# Redesigning a nanobody against ribosomal silencing factor RsfS

The target is RsfS from unclassified Candidatus Melainabacteria: MGLNDLDFAFIAANAANEKKGENILLLDVSKLTVISDYFLIVTAKSIPQIEAISKHIEETLLKLNYKMISKEGFVGSNWIVLDFGNLIVHIMSEKERNYYKLERFWSNGIIIDKKKWEKAS

The starting binder is a nanobody of 118 residues: EVQLQASGGGLVQPGGSLRLSCAASGITISEYAMSWYRQAPGKQREVVATINEDGDTYYQDSVEGRFTISRDMAKNTVYLQMNSLKPEDTAVYFCNAMDLIFMKYNYWGQGTQVTVSS

This is the structural model for those sequences.
Amino acid sequence: MGLNDLDFAFIAANAANEKKGENILLLDVSKLTVISDYFLIVTAKSIPQIEAISKHIEETLLKLNYKMISKEGFVGSNWIVLDFGNLIVHIMSEKERNYYKLERFWSNGIIIDKKKWEKAS
Amino acid sequence: EVQLQASGGGLVQPGGSLRLSCAASGITISEYAMSWYRQAPGKQREVVATINEDGDTYYQDSVEGRFTISRDMAKNTVYLQMNSLKPEDTAVYFCNAMDLIFMKYNYWGQGTQVTVSS
């Protein structure tokens, strides 16, 4: 029994939380589109924090053999996207997130409550 | 080959209007978030207006109410109607096409100069 895509989505959300990501939103979009199953959207306060969150998620999932297909966004970018196939992660500054309103774009997705994905300490 | 051909810039007096056009080839504009960016001398490039894949529109605070982004699907062309122009709107304006889901495809057009001066 291995981990499924939902398990990896939970692990990614927790990894973002460990690096102090804010407004962490996990969406199940599997019934809305064939493009992916889960979208994770994270706000960061600074470009270095965007990079730190991105690196931590990538490294955590790589240790579990959940391979990243692509990473978009330049060094020093206000917006990084990590594509794991059935999980897509957006790490954005507050300004970029408010401008593009990605969660409104996917408003018919099912929000996975923080209580469900957050690890108990 | 993807090309974004921006046009419609020029010299205009304060309070005047201009309409910019961005004719796209090699892509279908409804599959992308289409944006206008601008860059004034000595400043960083900044997003001005966006029309996303669903047709929803977004604007930078400083231009909201004065600028309108639109698209014509039959002509595969994006427009920026700029009204009530101010000297601070002076910049080179660039057309951009970007996939908001993956950001894998991020295309830029050549700039068109807009100058607002009396």

The site combines a helical stretch of the target, carrying Tyr99, Tyr100, Leu102, Arg104 and Phe105, with strands carrying Trp79 and Val81. The nanobody meets the helical stretch with its framework and second binding loop, CDR2, while its third loop, CDR3, reaches across to the strands.

All structures and binding effects here are computed, and none has been tested experimentally. Numbering is sequential along each chain, with no antibody scheme. Each variant is built on the running best and compared with it, beginning with the starting design.

## 1. Lys104 to Leu

Is Lys104 to Leu harmful or helpful to the complex? Very harmful, the prediction says.

This CDR3 lysine only grazes target Asp83, yet with leucine the nanobody has no reliable placement. The replacement removes a positive charge, but so faint a contact does not explain so large a setback. The starting design stays.

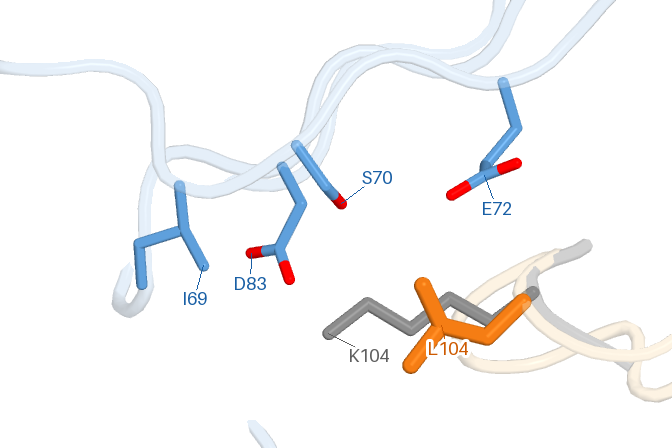
Lys104 to Leu laid onto the earlier pose, with the old side chain gray, the new one orange, and target Ile69, Ser70, Glu72 and Asp83 blue. Here and below, any dashes link polar atoms that lie close in one sampled model; a bond that most other predictions lack is treated as absent in the text.

## 2. Asn52 to Phe, Glu53 to Met, Leu100 to Ile

Would Asn52 to Phe, Glu53 to Met and Leu100 to Ile help or hurt the interaction? Neither, really, as modeled.

In CDR2, two polar residues that skim target Phe105 become hydrophobic ones that rest against it, and Phe52 also meets target Tyr99, Tyr100 and Arg104. In CDR3, Ile100 adds target Phe105 and Ile101 gains target Phe39. However, binder Tyr37 and Tyr58 lose hydrogen bonds, perhaps offsetting the extra packing. Nothing is kept.

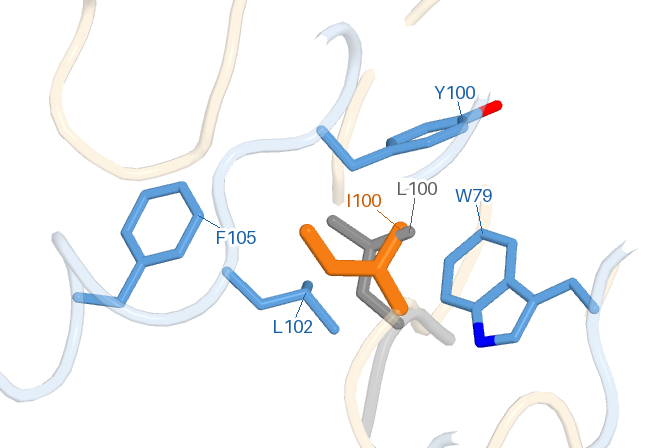
Leu100 to Ile beside target Trp79, Tyr100, Leu102 and Phe105.

## 3. Thr50 to Gly

How would you rate Thr50 to Gly as a change to binding? Very harmful, most likely, since no dependable complex is predicted.

Thr50 in CDR2 lies against target Tyr99 and hydrogen-bonds to it through both backbone and side chain. Glycine has no side chain and is more flexible, which may leave that tyrosine poorly held in this design. The variant is dropped.

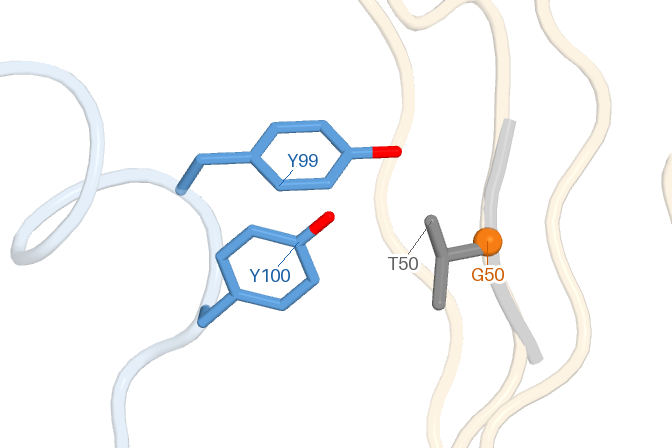
Thr50 to Gly laid onto the earlier pose, with target Tyr99 and Tyr100.

## 4. Lys104 to Tyr

Is Lys104 to Tyr harmful or helpful? Neither; the predicted effect is roughly neutral.

Where lysine brushes target Asp83, tyrosine leans on target Glu72. Binder Ile101 and Met103 also pick up target Phe39 and Gly73, respectively. The positive charge therefore seems dispensable, and its loss alone cannot account for the leucine result. The starting design remains the running best.

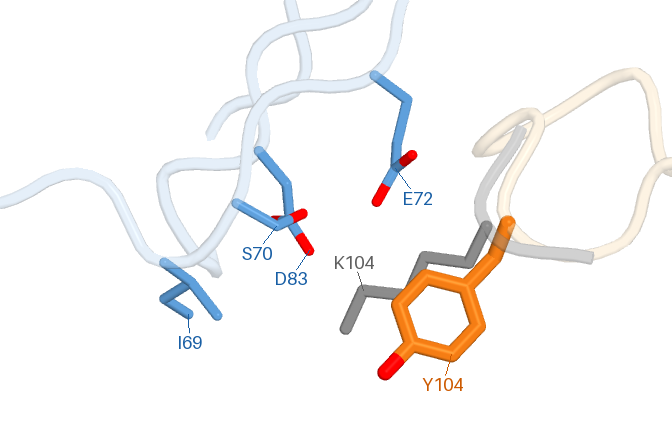
Lys104 to Tyr near target Ile69, Ser70, Glu72 and Asp83.

## 5. Thr50 to Trp, Tyr58 to Met, Met103 to Phe

Would Thr50 to Trp, Tyr58 to Met and Met103 to Phe help or hurt? They are predicted to hurt badly.

Binder Thr50 and Tyr58 hold target Tyr99, while Met103 in CDR3 covers target Trp79 and Val81. The variant cannot be placed with confidence and is discarded. Tryptophan may crowd target Tyr99, though no single replacement can be blamed.

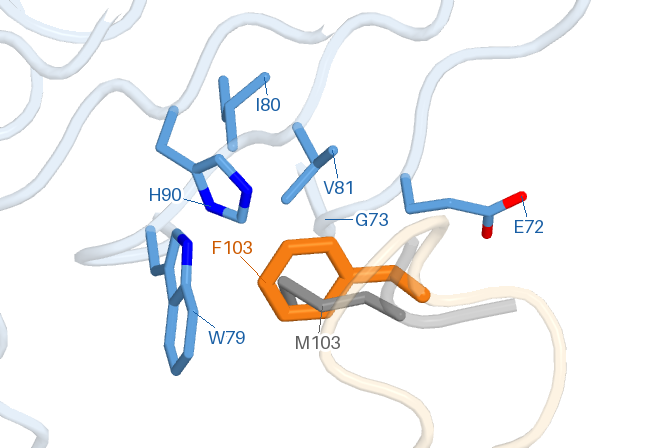
Met103 to Phe laid onto the earlier pose, near target Glu72, Trp79, Val81 and His90.

## 6. Asn52 to Phe, Tyr58 to Asn, Leu100 to Ile

How do Asn52 to Phe, Tyr58 to Asn and Leu100 to Ile rate together? Beneficial, most likely, for predicted binding.

Binder Phe52 spreads its ring across target Tyr100, Arg104 and Phe105, and binder Ile100 also reaches that phenylalanine. Binder Asn58 keeps its predecessor's hold on target Tyr99 and adds a hydrogen bond to that residue's backbone, a job well suited to an amide. Binder Asp54 gains a salt bridge to target Arg104, and binder Ile101 meets target Phe39.

Variant 2 shares two of these replacements, which hints that Asn58 matters, but it also differs at position 53. All three are carried forward.

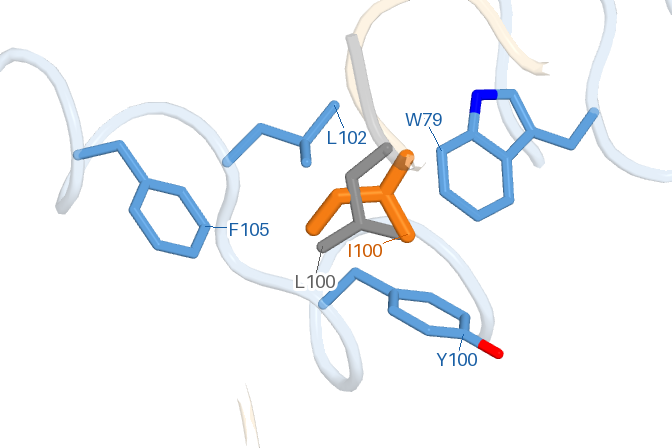
Leu100 to Ile among target Trp79, Tyr100, Leu102 and Phe105.

## 7. Ile101 to Ala, Lys104 to Tyr

Are Ile101 to Ala and Lys104 to Tyr harmful or helpful? Harmful, by the prediction.

Binder Ile101 touches target Phe39 and Trp106, and its backbone hydrogen-bonds to target His90. Alanine retains only the tryptophan contact. Binder Tyr104 gains a hydrogen bond to target Asp83, but binder Phe52, Ile100 and Phe102 all lose some packing. Since Tyr104 alone is neutral in the starting design, shrinking Ile101 is the likelier cause. Neither is kept.

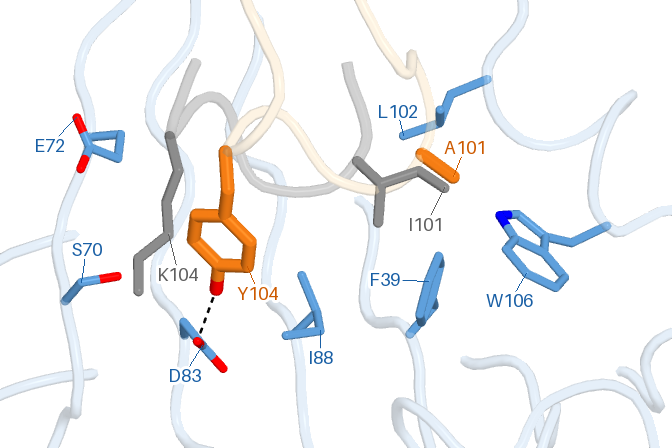
Ile101 to Ala and Lys104 to Tyr, with target Phe39, Glu72, Asp83 and Trp106.

## 8. Met103 to Leu

Would Met103 to Leu help or hurt the interaction? It is predicted to help.

In CDR3, leucine keeps methionine's contacts with target Trp79 and Val81 but gives up target Glu72 and Gly73. Binder Met98 also leaves target Trp79. The contacts alone do not explain the gain, though a branched, less flexible side chain may fit this hydrophobic patch at lower cost. Leu103 joins the running best.

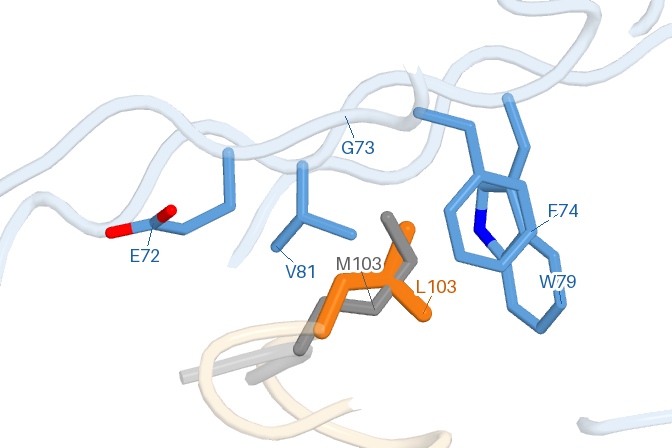
Met103 to Leu beside target Glu72, Gly73, Phe74, Trp79 and Val81.

## 9. Thr50 to Ser, Glu53 to Tyr, Ile100 to Leu

How would you rate Thr50 to Ser, Glu53 to Tyr and Ile100 to Leu? Most likely harmful, as computed.

Binder Ser50 preserves threonine's interactions with target Tyr99. Binder Tyr53 settles against target Phe105, while binder Leu100 loses touch with it. That loss may matter, but the three effects cannot be separated here. The running best stands.

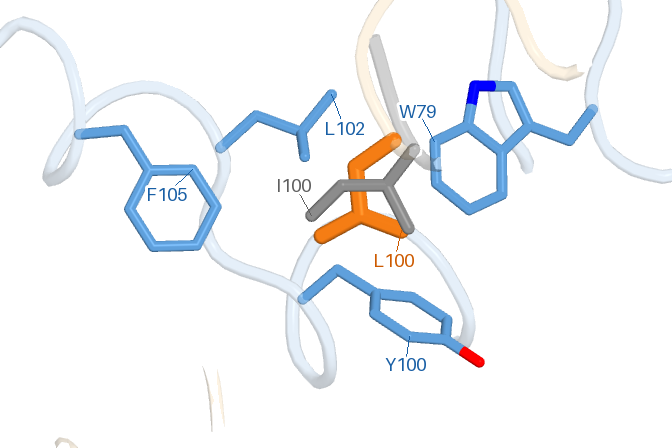
Ile100 to Leu with target Trp79, Tyr100, Leu102 and Phe105.

## 10. Glu31 to Ser

Is Glu31 to Ser harmful or helpful to the complex? Neither; modeled binding is about the same.

Neither residue at this CDR1 position makes a lasting contact with the target, which probably explains why removing the charge matters little. Glu31 stays.

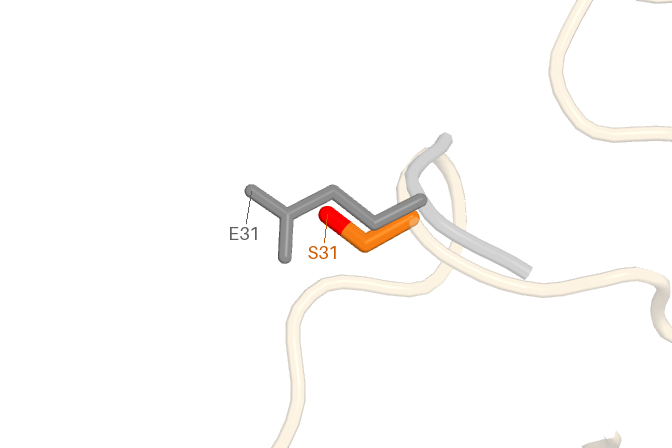
Glu31 to Ser, with no target residue close enough to draw.

## 11. Phe52 to Asp, Asn58 to Ile, Asn106 to Phe

Would Phe52 to Asp, Asn58 to Ile and Asn106 to Phe help or hurt? They hurt predicted binding severely.

Binder Asp52 keeps target Phe105 but loses the ring's contacts with target Tyr100 and Arg104. The side chain of binder Ile58 cannot hydrogen-bond to the backbone of target Tyr99, and Phe106 in CDR3 abandons target Phe74. Binder Asp56 also loses its salt bridge to target Arg104. Placing a charge on an aromatic surface is plausibly part of the cost. All three are discarded.

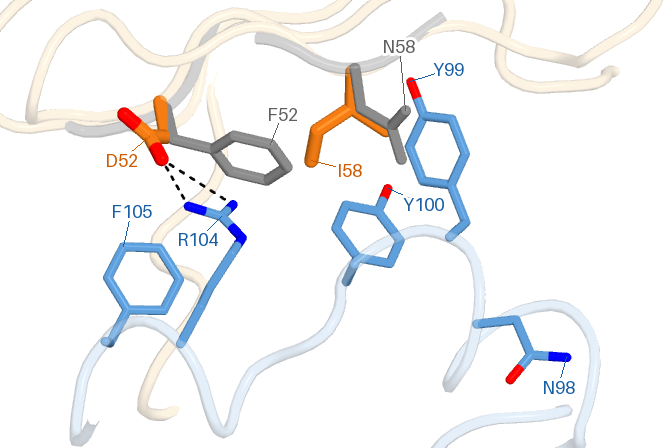
Asn58 to Ile and Phe52 to Asp, facing target Asn98, Tyr99, Tyr100, Arg104 and Phe105.

## 12. Thr50 to Gly, Glu53 to Met, Met98 to Lys

How do Thr50 to Gly, Glu53 to Met and Met98 to Lys rate? Beneficial, most likely, according to the prediction.

Binder Gly50 keeps only a backbone hydrogen bond to target Tyr99, but binder Ser35 and the backbone of Ala49 now bond to that tyrosine too. Binder Met53 lies against target Phe105, which glutamate only skims. In CDR3, Lys98 trades packing against target Phe74 and Tyr100 for a hydrogen bond to the latter, which binder Ala33 now touches. Binder Tyr37 and Asn58 each lose a hydrogen bond.

Gly50 alone is very damaging in variant 3, so its effect apparently depends on its surroundings. Here the vacated space may let target Tyr99 settle among new partners. All three replacements are carried forward.

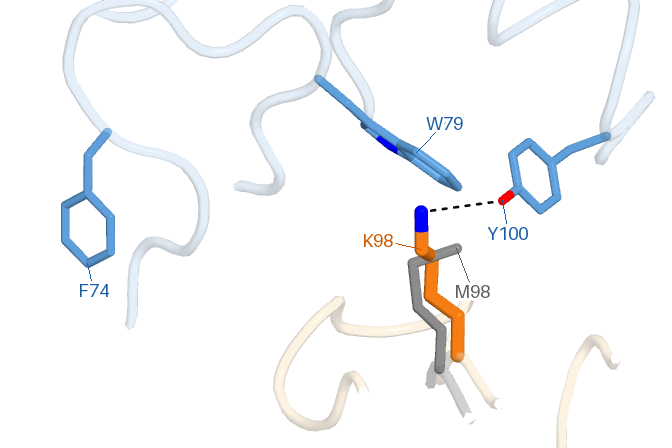
Met98 to Lys near target Phe74, Trp79 and Tyr100.

## 13. Ile100 to Leu

Is Ile100 to Leu, by itself, harmful or helpful? Very harmful to modeled binding.

Both isomers touch target Trp79, Tyr100, Leu102 and Phe105. The losses appear elsewhere, as binder Ala33 leaves target Tyr100 and binder Ile101 leaves target Phe39. Isoleucine branches closer to the backbone and may hold CDR3 in a shape that supports those contacts. Ile100 stays.

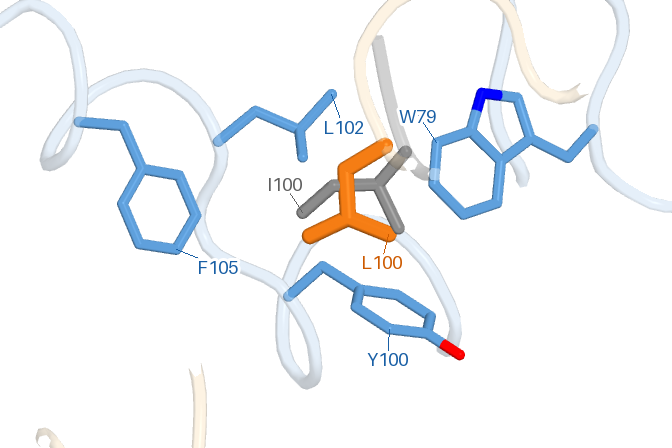
Ile100 to Leu against target Trp79, Tyr100, Leu102 and Phe105.

## 14. Asp56 to Asn, Asp99 to Glu

Would Asp56 to Asn and Asp99 to Glu help or hurt? They help, the computation suggests.

By now Asp56 in CDR2 hardly reaches target Arg104, whereas neutral Asn56 rests against it and binder Asp54 supplies the salt bridge. Position 99 in CDR3 has no persistent target contact before or after, though an indirect effect remains possible. Both replacements enter the running best.

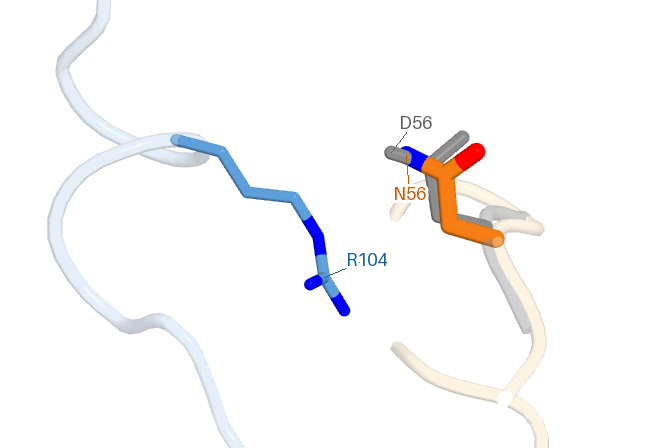
Asp56 to Asn beside target Arg104.

## 15. Leu103 to Ser

How would you rate Leu103 to Ser? Very harmful, most likely, for predicted binding.

Serine still touches target Val81 but loses target Trp79. Binder Lys98 now meets that tryptophan and gives up its hydrogen bond to target Tyr100. A small polar side chain is probably a poor cover for this hydrophobic patch. Leu103 stays.

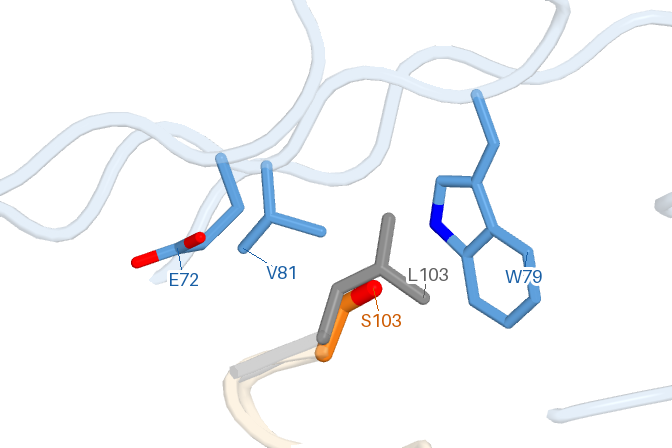
Leu103 to Ser with target Glu72, Trp79 and Val81.

## 16. Gly50 to Leu, Asp54 to Ser, Ile100 to His

Are Gly50 to Leu, Asp54 to Ser and Ile100 to His harmful or helpful? Very harmful, with no trustworthy binding arrangement predicted.

Judging from the old contacts, leucine may crowd target Tyr99, serine cannot form the salt bridge to target Arg104, and histidine brings a polar ring into a hydrophobic cluster. Any of these could contribute, and none is kept.

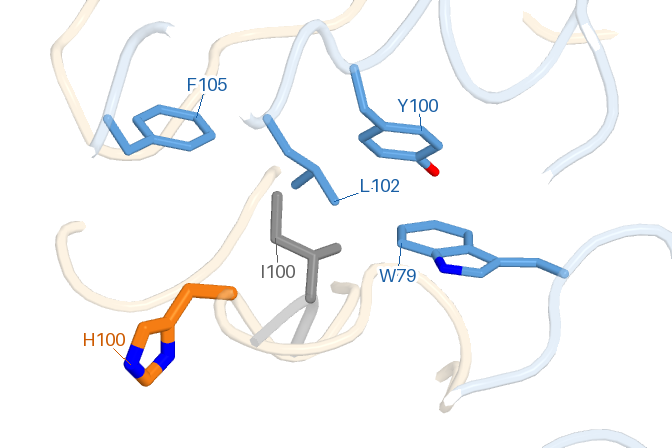
Ile100 to His laid onto the earlier pose, with target Trp79, Tyr100, Leu102 and Phe105.

## 17. Leu103 to Gly

Would Leu103 to Gly help or hurt the interaction? It is expected to hurt.

Glycine loses target Trp79 and only grazes target Glu72 and Val81, and binder Lys98 again loses its bond to target Tyr100. This supports a need for hydrophobic bulk, although the contacts do not show why serine fares worse still. The running best is unchanged.

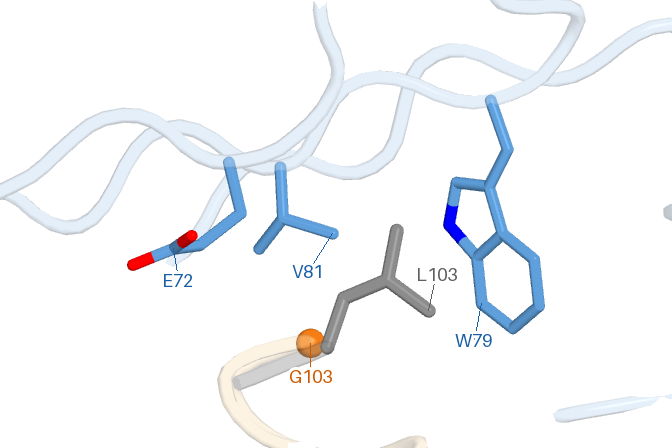
Leu103 to Gly near target Glu72, Trp79 and Val81.

## 18. Gly50 to Thr, Met53 to Gly, Asn58 to Tyr

How do Gly50 to Thr, Met53 to Gly and Asn58 to Tyr rate? Most likely very harmful, as modeled.

Binder Thr50 regains its side-chain contacts with target Tyr99, but the hydrogen bonds from binder Ser35, Ala49 and Asn58 to that residue disappear. Binder Gly53 loses target Phe105, and binder Ala33 loses target Tyr100. Restoring two starting residues may disrupt the rearranged interface, though their effect cannot be separated from that of Gly53. The variant is dropped.

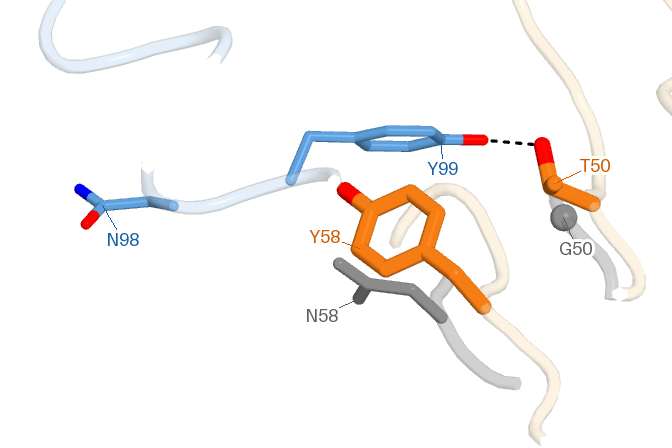
Asn58 to Tyr and Gly50 to Thr beside target Asn98 and Tyr99.

## The resulting design and what RsfS favors

The overall best is variant 14, which has a confidently modeled interface and is predicted to bind far better than the start. It carries Gly50, Phe52, Met53, Asn56, Asn58, Lys98, Glu99, Ile100 and Leu103.

Its sequence is: EVQLQASGGGLVQPGGSLRLSCAASGITISEYAMSWYRQAPGKQREVVAGIFMDGNTNYQDSVEGRFTISRDMAKNTVYLQMNSLKPEDTAVYFCNAKEIIFLKYNYWGQGTQVTVSS

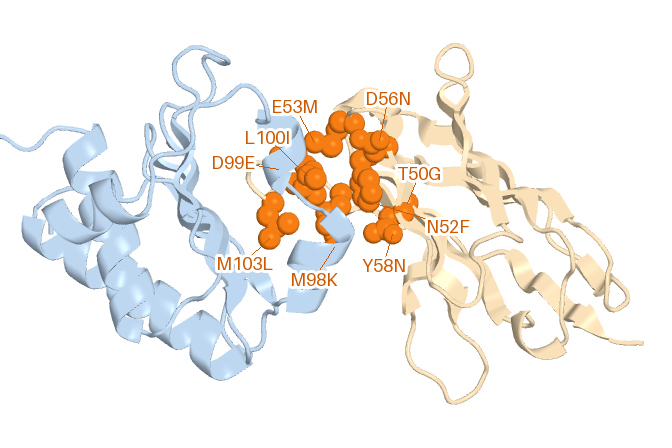
The whole final complex, with the target pale blue, the binder pale orange and side chains that differ from the start as orange spheres.

In CDR3, the predictions favor hydrophobic side chains of particular shapes. The clearest evidence, from single replacements, supports Ile100 against target Trp79, Tyr100, Leu102 and Phe105, and Leu103 over target Trp79 and Val81. Binder Ile101 appears to need its bulk to reach target Phe39.

Along the helical stretch, the evidence comes mostly from combined replacements. The predictions favor hydrogen bonds around target Tyr99, supplied by binder Ser35, Ala49, Gly50 and Asn58, and one from binder Lys98 to target Tyr100. They also favor aromatic Phe52 and hydrophobic Met53 over target Phe105, with acidic Asp54 and neutral Asn56 beside target Arg104.

They disfavor small residues at binder position 103, leucine at 104, and a return to leucine at 100. Combinations with bulk at 50 or aspartate at 52 also fare badly. Gly50 is favored only in company with other replacements, so it should not be copied alone.